# Mutations in a nanobody against an NfeD-like protein

The target is the NfeD-like C-terminal domain-containing protein from Loigolactobacillus.

Target sequence: MNQSLDARLLGRHFIIDQTNEQGTISFFGIFYHFVANEPLKLGDEVVITAVTAEHLTVTKAESLLKF

Starting nanobody, numbered sequentially along the chain: EVQLVESGGGVVQPGGSLRLSCAASGFTSDLALDHWVRQAPGKGPEWVSSIFVDDGHTLYADSVKGRFTISRDNSKNTLYLQMNSLRPEDTALYYCARTVLIPIPGTGLTPITDYSSQGTLVTVSS

In silico complex, binder last:
């Protein structure tokens, strides 16, 4: 992935569903691989919190809260 | 810095309704989420609901889906929680919180979350 193009993805959010559950999602007609540091399940809302050359990193919206 | 002040708690019978408000003063950002969190007596905090500031997309814990509605009035910088069909297990101290996603050099965001300090008590009891 190109870092300058990919910076526009930061802060976007999406739902984990059957179309992306294998770890890919499309933006602007381009497929991106994504990973998380936490388990994901169908129905989770995630936010793109980092971009690297290899993948997007997503974080569950509820994990943004710290107790 | 953001100050969050919640209100609207009270005592209601099962099946009743309450509307909570959370007035925010200070910073607003498109890269933000507002949250409701509750803490029942003797339990840890429980996430209830969130709303994205940019598009108003909403999220709910399974325990409240269909009964609670989160919303914002952007002109007043105010967060709401409409609670319907209340049950005794909804009894808790309710807090609001705001997460702002701050860009960091490179290709990342860091979350900063502020919580309301006092909470507003909701008691559901016959």
């Amino acid at each position: 992935m190109n870092q300058s193009l990919d910076a526009r993805l930061l802060g976007r959010h999406f739902i984990i569903d059957q179309t992306n559950e294998q770890g890919t999602i499309s933006f602007f007609g381009i497929f991106y691989h994504f990973v998380a540091n936490e388990p994901l399940k169908l129905g989770d809302e995630v936010v793109i919190t980092a971009v690297t050359a290899e993948h997007l990193t997503v974080t569950k919206a509820e994990s943004l809260l710290k107790f | 810095e953001v100050q969050l002040v919640e209100s609207g708690g009270g005592v209601v019978q099962p099946g009743g309704s309450l509307r909570l408000s959370c007035a925010a003063s200070g910073f607003t950002s498109d890269l933000a989420l507002d949250h409701w969190v509750r803490q029942a007596p003797g339990k840890g905090p429980e996430w209830v609901s969130s709303i994205f500031v940019d598009d108003g997309h909403t999220l709910y814990a399974d325990s409240v889906k269909g009964r609670f509605t989160i919303s914002r009035d952007n002109s007043k910088n105010t967060l709401y929680l409409q609670m319907n069909s209340l049950r005794p297990e909804d009894t808790a101290l309710y807090y609001c919180a705001r997460t702002v996603l701050i860009p960091i050099p490179g290709t990342g965001l860091t979350p900063i979350t502020d919580y309301s300090s006092q909470g507003t008590l909701v008691t559901v009891s016959s």

All structures and outcomes here are computed from predicted models of the binding interface, and none is measured.

1. Phe52Pro + Asp55Tyr + Gly108Arg gives a far poorer predicted binder than its parent, the starting nanobody. In the parent's CDR2 loop, Phe52 rests against target His13, Glu45, Val47 and Ala61, and Asp55 hydrogen-bonds to target His13. Gly108, in CDR3, only grazes the target. The mutant cannot be placed reliably. Losing both the aromatic ring and the carboxylate is a plausible cause, but the three effects are not separable.

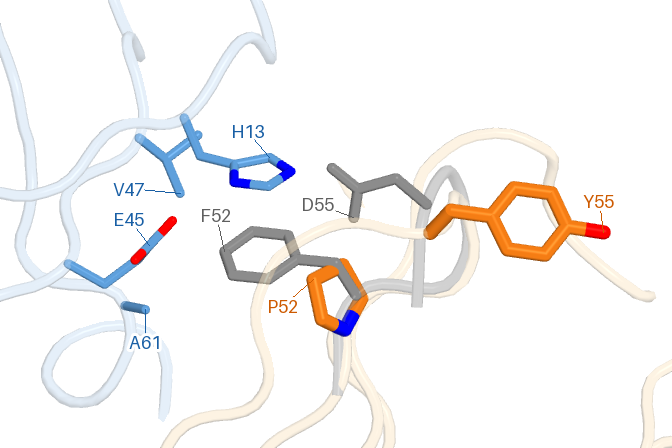
Phe52Pro + Asp55Tyr overlaid on the parent's pose near target His13, Glu45, Val47 and Ala61, with old side chains gray, new ones orange and target residues blue. Only one of the repeated predictions is pictured each time, with dashes for its possible hydrogen bonds; the text follows the consensus of the predictions, so the two can differ.

2. Asp55His alone makes a poorer predicted binder. It replaces the carboxylate that hydrogen-bonds to target His13 with a larger imidazole, and no dependable pose emerges. This suggests that the target histidine prefers a short, acidic partner here.

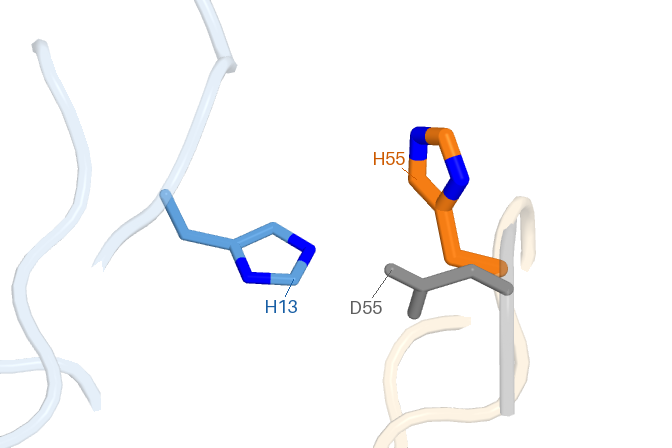
Asp55His beside target His13.

3. Asp114Asn, late in CDR3, yields a better predicted binder and becomes the parent. Aspartate has no stable target contact, whereas asparagine hydrogen-bonds to the backbone of target Leu64 and lies against target Leu65. A neutral amide can donate a hydrogen bond and probably tolerates these leucines better than a charge does. Other contacts shift too: the backbone bond to target Val51, for example, passes from binder Thr107 to Gly108.

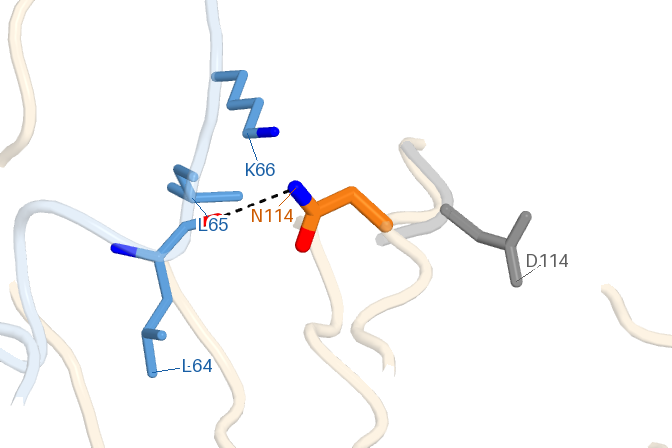
Asp114Asn near target Leu64, Leu65 and Lys66, with the earlier binder overlaid on the new pose.

4. With His57Ser + Gly108Asn + Thr113Glu, the design is a poorer predicted binder. His57 in CDR2 touches target His13 and Glu45 and hydrogen-bonds to the latter, while serine scarcely reaches either. Asn108 contacts target Val51 but lacks glycine's backbone bond to it, and neither residue at binder position 113 engages the target steadily. The two lost bonds may outweigh a new one from binder Asp54 to target His13.

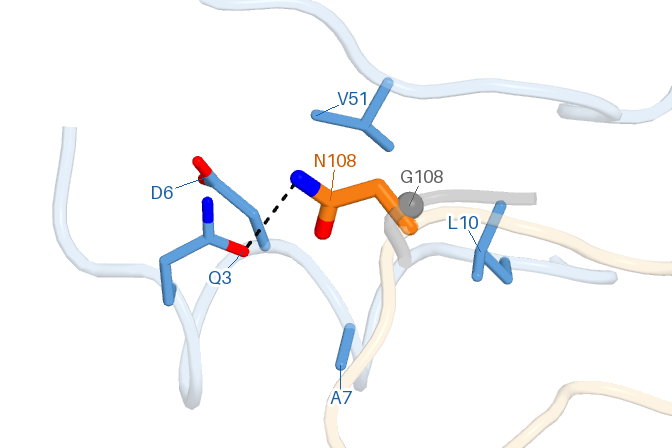
Gly108Asn with target Gln3, Asp6, Ala7, Leu10 and Val51.

5. Gly108Asn on its own is also a poorer predicted binder than the parent. Asparagine keeps the backbone pairing with target Val51, adds another hydrogen bond to that backbone and packs against the valine. These contacts do not explain the decline.

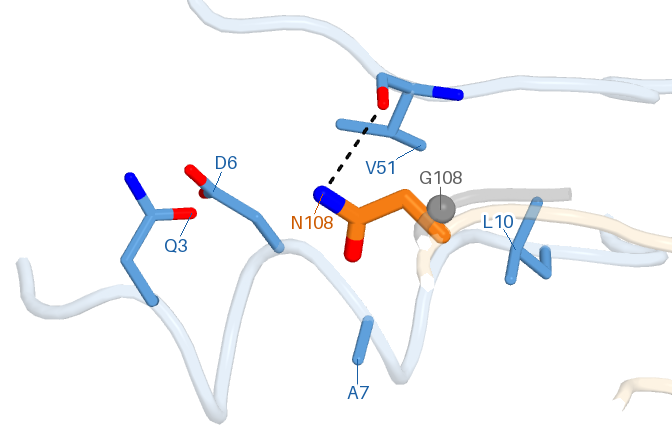
The single mutation Gly108Asn among target Gln3, Asp6, Ala7, Leu10 and Val51.

6. Leu33Val + Gly108Asn produces a poorer predicted binder. Leu33 in CDR1 spans target Ala61 and Leu64, but the shorter valine reaches only Leu64. In CDR3, the backbone bonds from position 108 to target Val51 and from Thr110 to target Thr49 both disappear. Loosening of the loop from this target strand may account for the result.

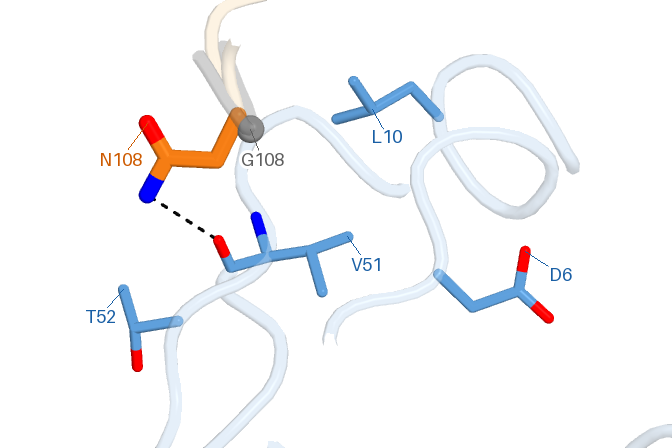
Gly108Asn near target Asp6, Leu10, Val51 and Thr52.

7. Leu33Val + His57Ser is a better predicted binder, and both mutations are carried forward. Val33 retains target Leu64 while giving up Ala61, and Ser57 retains the hydrogen bond to target Glu45 without histidine's packing. Nearby, binder His35 gains contact with target Leu64, binder Asp54 bonds to target His13, and binder Leu59 reaches target Ala61. The smaller side chains may let their neighbors settle closer. The setbacks in designs 4 and 6 could therefore reflect the Gly108Asn they share.

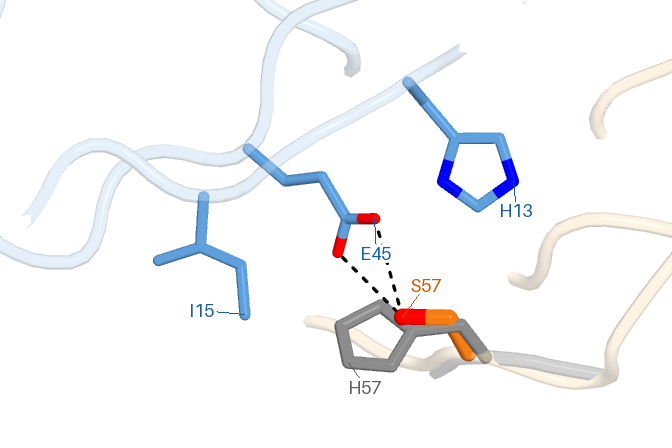
His57Ser with target His13, Ile15 and Glu45.

8. Ser57Gly + Leu101His + Thr110Val results in a much poorer predicted binder, with no reliable placement on the target. Glycine removes the hydroxyl that faces target Glu45, and histidine puts a polar ring where Leu101 skims target Gly11 and Val47. The parent's Thr110 lies against target Leu10 and Thr49 and pairs with the Thr49 backbone, which valine could in principle also do. The responsible mutation is unresolved.

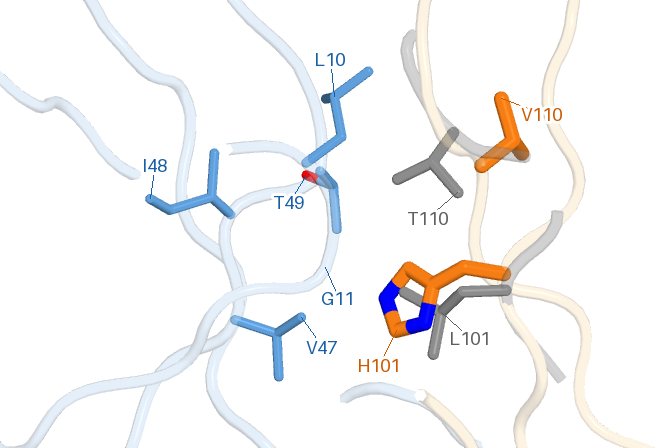
Thr110Val + Leu101His overlaid on the parent's pose beside target Leu10, Gly11, Val47, Ile48 and Thr49.

9. Leu59Val + Gly108Asn + Thr110Leu gives a better predicted binder, which takes over as the parent. Leu110 keeps threonine's backbone bond and packing and extends to target Gly11. Asn108 preserves the backbone bond to target Val51 and also rests against that residue. Val59, just beyond CDR2, holds target Glu45 but releases Ala61. A larger nonpolar side chain beside target Leu10 may supply the gain, given that Gly108Asn alone is unfavorable in design 5, but no design isolates Thr110Leu.

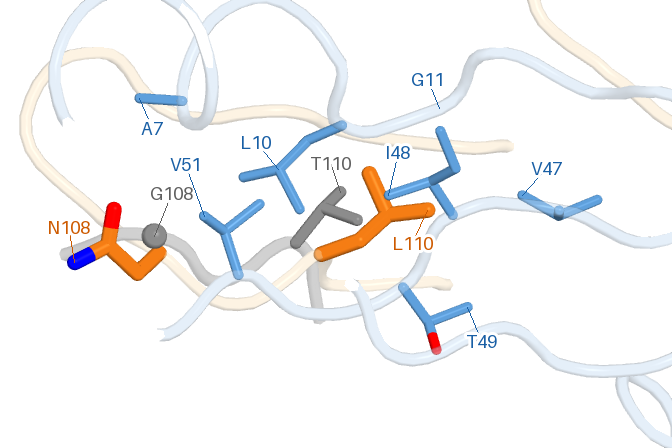
Thr110Leu + Gly108Asn with target Ala7, Leu10, Gly11, Val47, Ile48, Thr49 and Val51.

10. Phe52Leu + Pro103Trp makes the nanobody a far poorer predicted binder. Leu52 still meets target His13 and Glu45 but loses the nonpolar pair Val47 and Ala61. In CDR3, Trp103 covers target Ala7, Arg8 and Leu10, where proline only brushes Leu10, while binder Leu110 and Ile112 lose target Gly11 and Leu64, respectively. The new tryptophan surface apparently cannot make up for the missing phenyl ring, or itself displaces the loop.

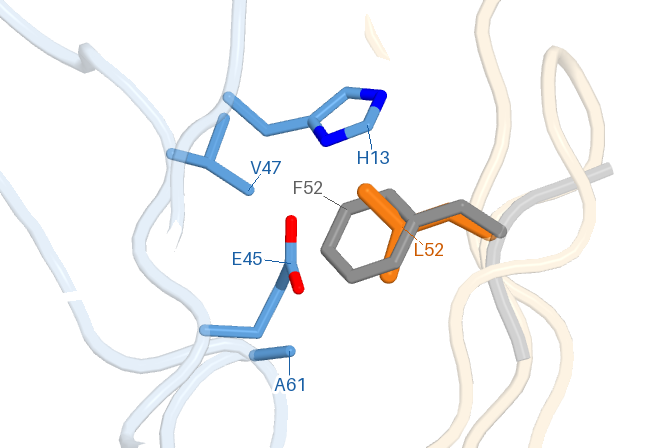
Phe52Leu among target His13, Glu45, Val47 and Ala61.

11. Val59Leu + Leu109Thr + Ile112Pro is a poorer predicted binder. Binder position 59 touches target Glu45 either way, and position 109 remains marginal. The clearest change is at 112, where isoleucine packs against target Leu64 and proline hardly reaches it. Lost hydrophobic contact or a constrained CDR3 backbone may be the cause, and a regained bond from binder Ser57 to target Glu45 does not compensate.

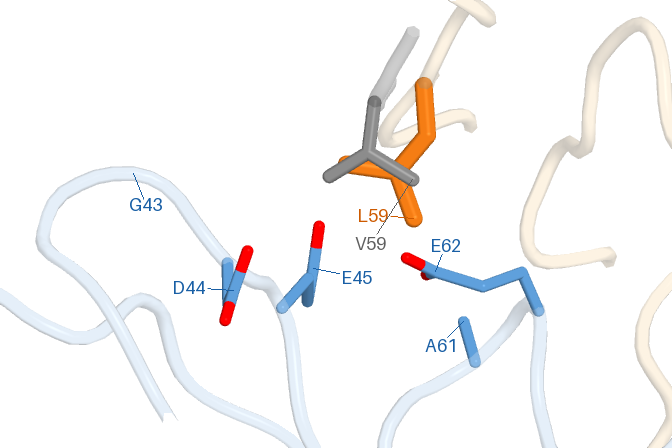
Val59Leu near target Gly43, Asp44, Glu45, Ala61 and Glu62.

12. Thr99Glu + Ile112Asp + Asn114Arg leaves a much poorer predicted binder that adopts no trustworthy pose. All three parent residues engage target Leu64: Thr99 and Ile112 by packing, and Asn114 by a bond to its backbone. Burying three charged groups against this leucine patch would strip them of water, which is probably too costly.

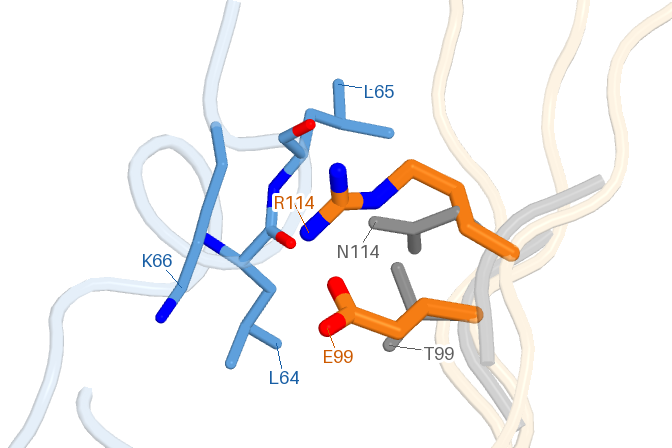
Asn114Arg + Thr99Glu overlaid on the parent's pose near target Leu64, Leu65 and Lys66.

13. With Ser57Tyr + Val59Leu + Asn114Val, the result is a far poorer predicted binder. Tyr57 packs against and hydrogen-bonds to target Glu45, which this parent's serine only grazes, and Leu59 keeps valine's contact with the same residue. Val114 still touches target Leu65, but its side chain cannot bond to the Leu64 backbone. That loss is a likely contributor, even though binder Thr99 picks up a bond to the same backbone.

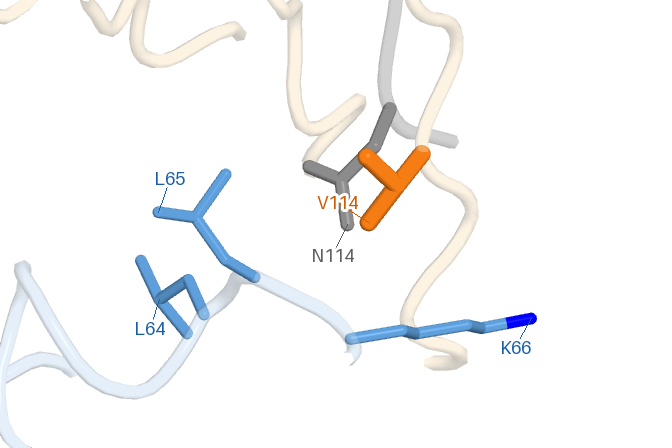
Asn114Val beside target Leu64, Leu65 and Lys66.

14. Leu101Met is about as good a predicted binder as the parent, which is retained. Both side chains sit at the fringe of target Gly11 and Val47, so exchanging one nonpolar CDR3 residue for another appears to matter little here.

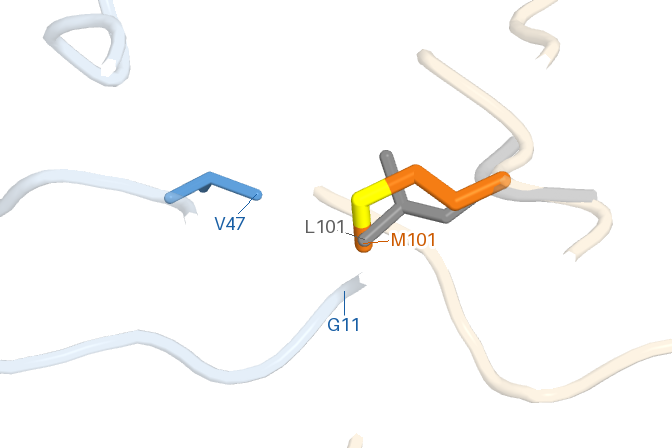
Leu101Met with target Gly11 and Val47.

15. Asn108His leaves predicted binding essentially unchanged and is not adopted. Histidine gives up asparagine's packing against target Val51 but maintains the backbone pairing, which suggests that the packing contributes little.

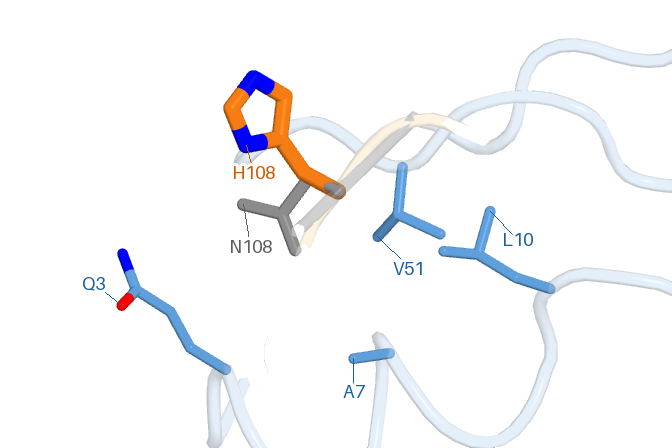
Asn108His near target Gln3, Ala7, Leu10 and Val51.

16. Leu31Ile + Ser57Arg + Leu101Ile yields a poorer predicted binder. Arg57 reaches farther than serine and forms a salt bridge with target Glu45. Position 31 in CDR1 has no stable contact before or after, and Ile101 loses leucine's faint touch on the target. The contacts offer no clear cause, but the added salt bridge is not enough to improve this combination.

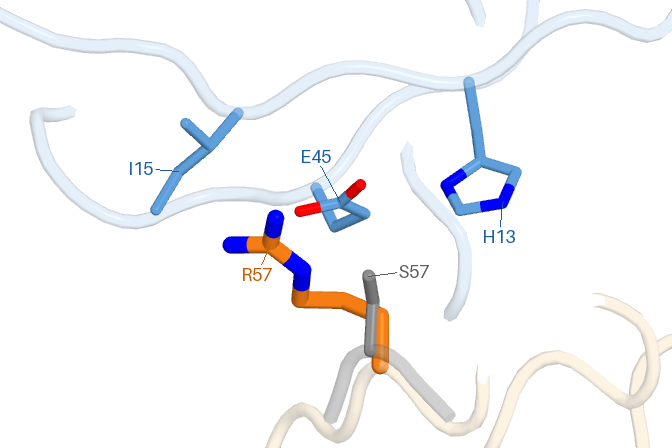
Ser57Arg with target His13, Ile15 and Glu45.

17. Ser57Tyr + Asn114Thr is a comparable predicted binder, so the parent stays. Thr114 reproduces asparagine's bond to the target Leu64 backbone and its contact with Leu65, while Tyr57 covers target His13 and Glu45 and bonds to the latter. Binder Asn108 and Leu110 lose their backbone pairing with the target, perhaps offsetting those additions. The contrast with design 13 points to the value of a hydrogen-bond donor at 114, although position 59 also differs.

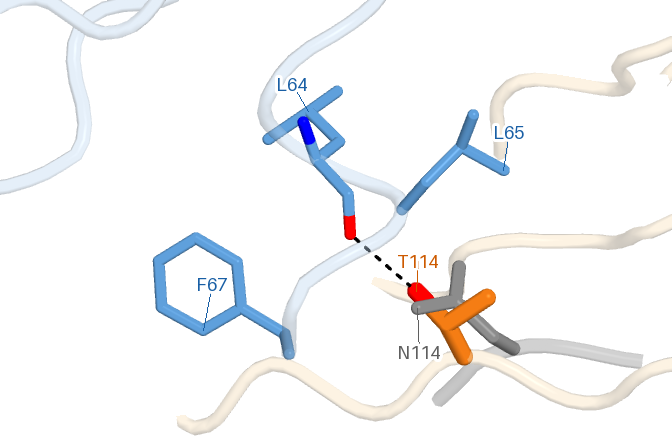
Asn114Thr beside target Leu64, Leu65 and Phe67.

Design 9 is the best overall and carries Leu33Val + His57Ser + Leu59Val + Gly108Asn + Thr110Leu + Asp114Asn. It is a far better predicted binder than the starting nanobody, and its interface is modelled with confidence.

Final sequence: EVQLVESGGGVVQPGGSLRLSCAASGFTSDLAVDHWVRQAPGKGPEWVSSIFVDDGSTVYADSVKGRFTISRDNSKNTLYLQMNSLRPEDTALYYCARTVLIPIPGTNLLPITNYSSQGTLVTVSS

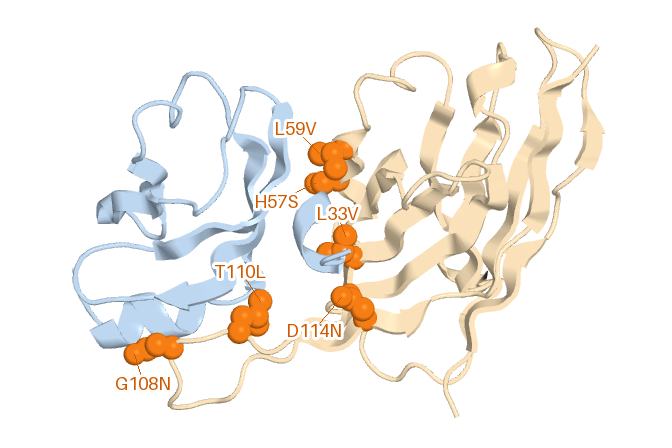
The whole final complex, with the target pale blue, the binder pale orange and side chains that differ from the start as orange spheres.

The predictions favor a binder that engages three parts of this target. Around target Leu64, Leu65 and Phe67, they favor an uncharged, largely nonpolar surface, supplied by binder Val33, His35, Val37, Pro45, Thr99 and Ile112. Binder position 114 is best served by a small, neutral donor to the target Leu64 backbone, such as asparagine or possibly threonine. Combinations that add charge here, put proline at 112 or put valine at 114 fare poorly.

At target His13, Glu45, Val47 and Ala61, the models favor the aromatic binder Phe52, which spans all four, with binder Asp54 and Asp55 bonding to the histidine. Every design that replaces Phe52 or Asp55 is a poorer predicted binder, although only Asp55 is tested alone. Small residues suffice at binder positions 57 and 59, and designs that extend tyrosine or arginine toward target Glu45 show no net gain.

Along target Thr49 to Val51, the predictions favor backbone pairing through binder positions 108 and 110, with leucine at 110 covering target Leu10 and Gly11. The preferred side chain at 108 is less clear and may depend on its neighbors. Across the interface, preserving the existing nonpolar packing and backbone bonds appears more useful than adding contacts at the rim.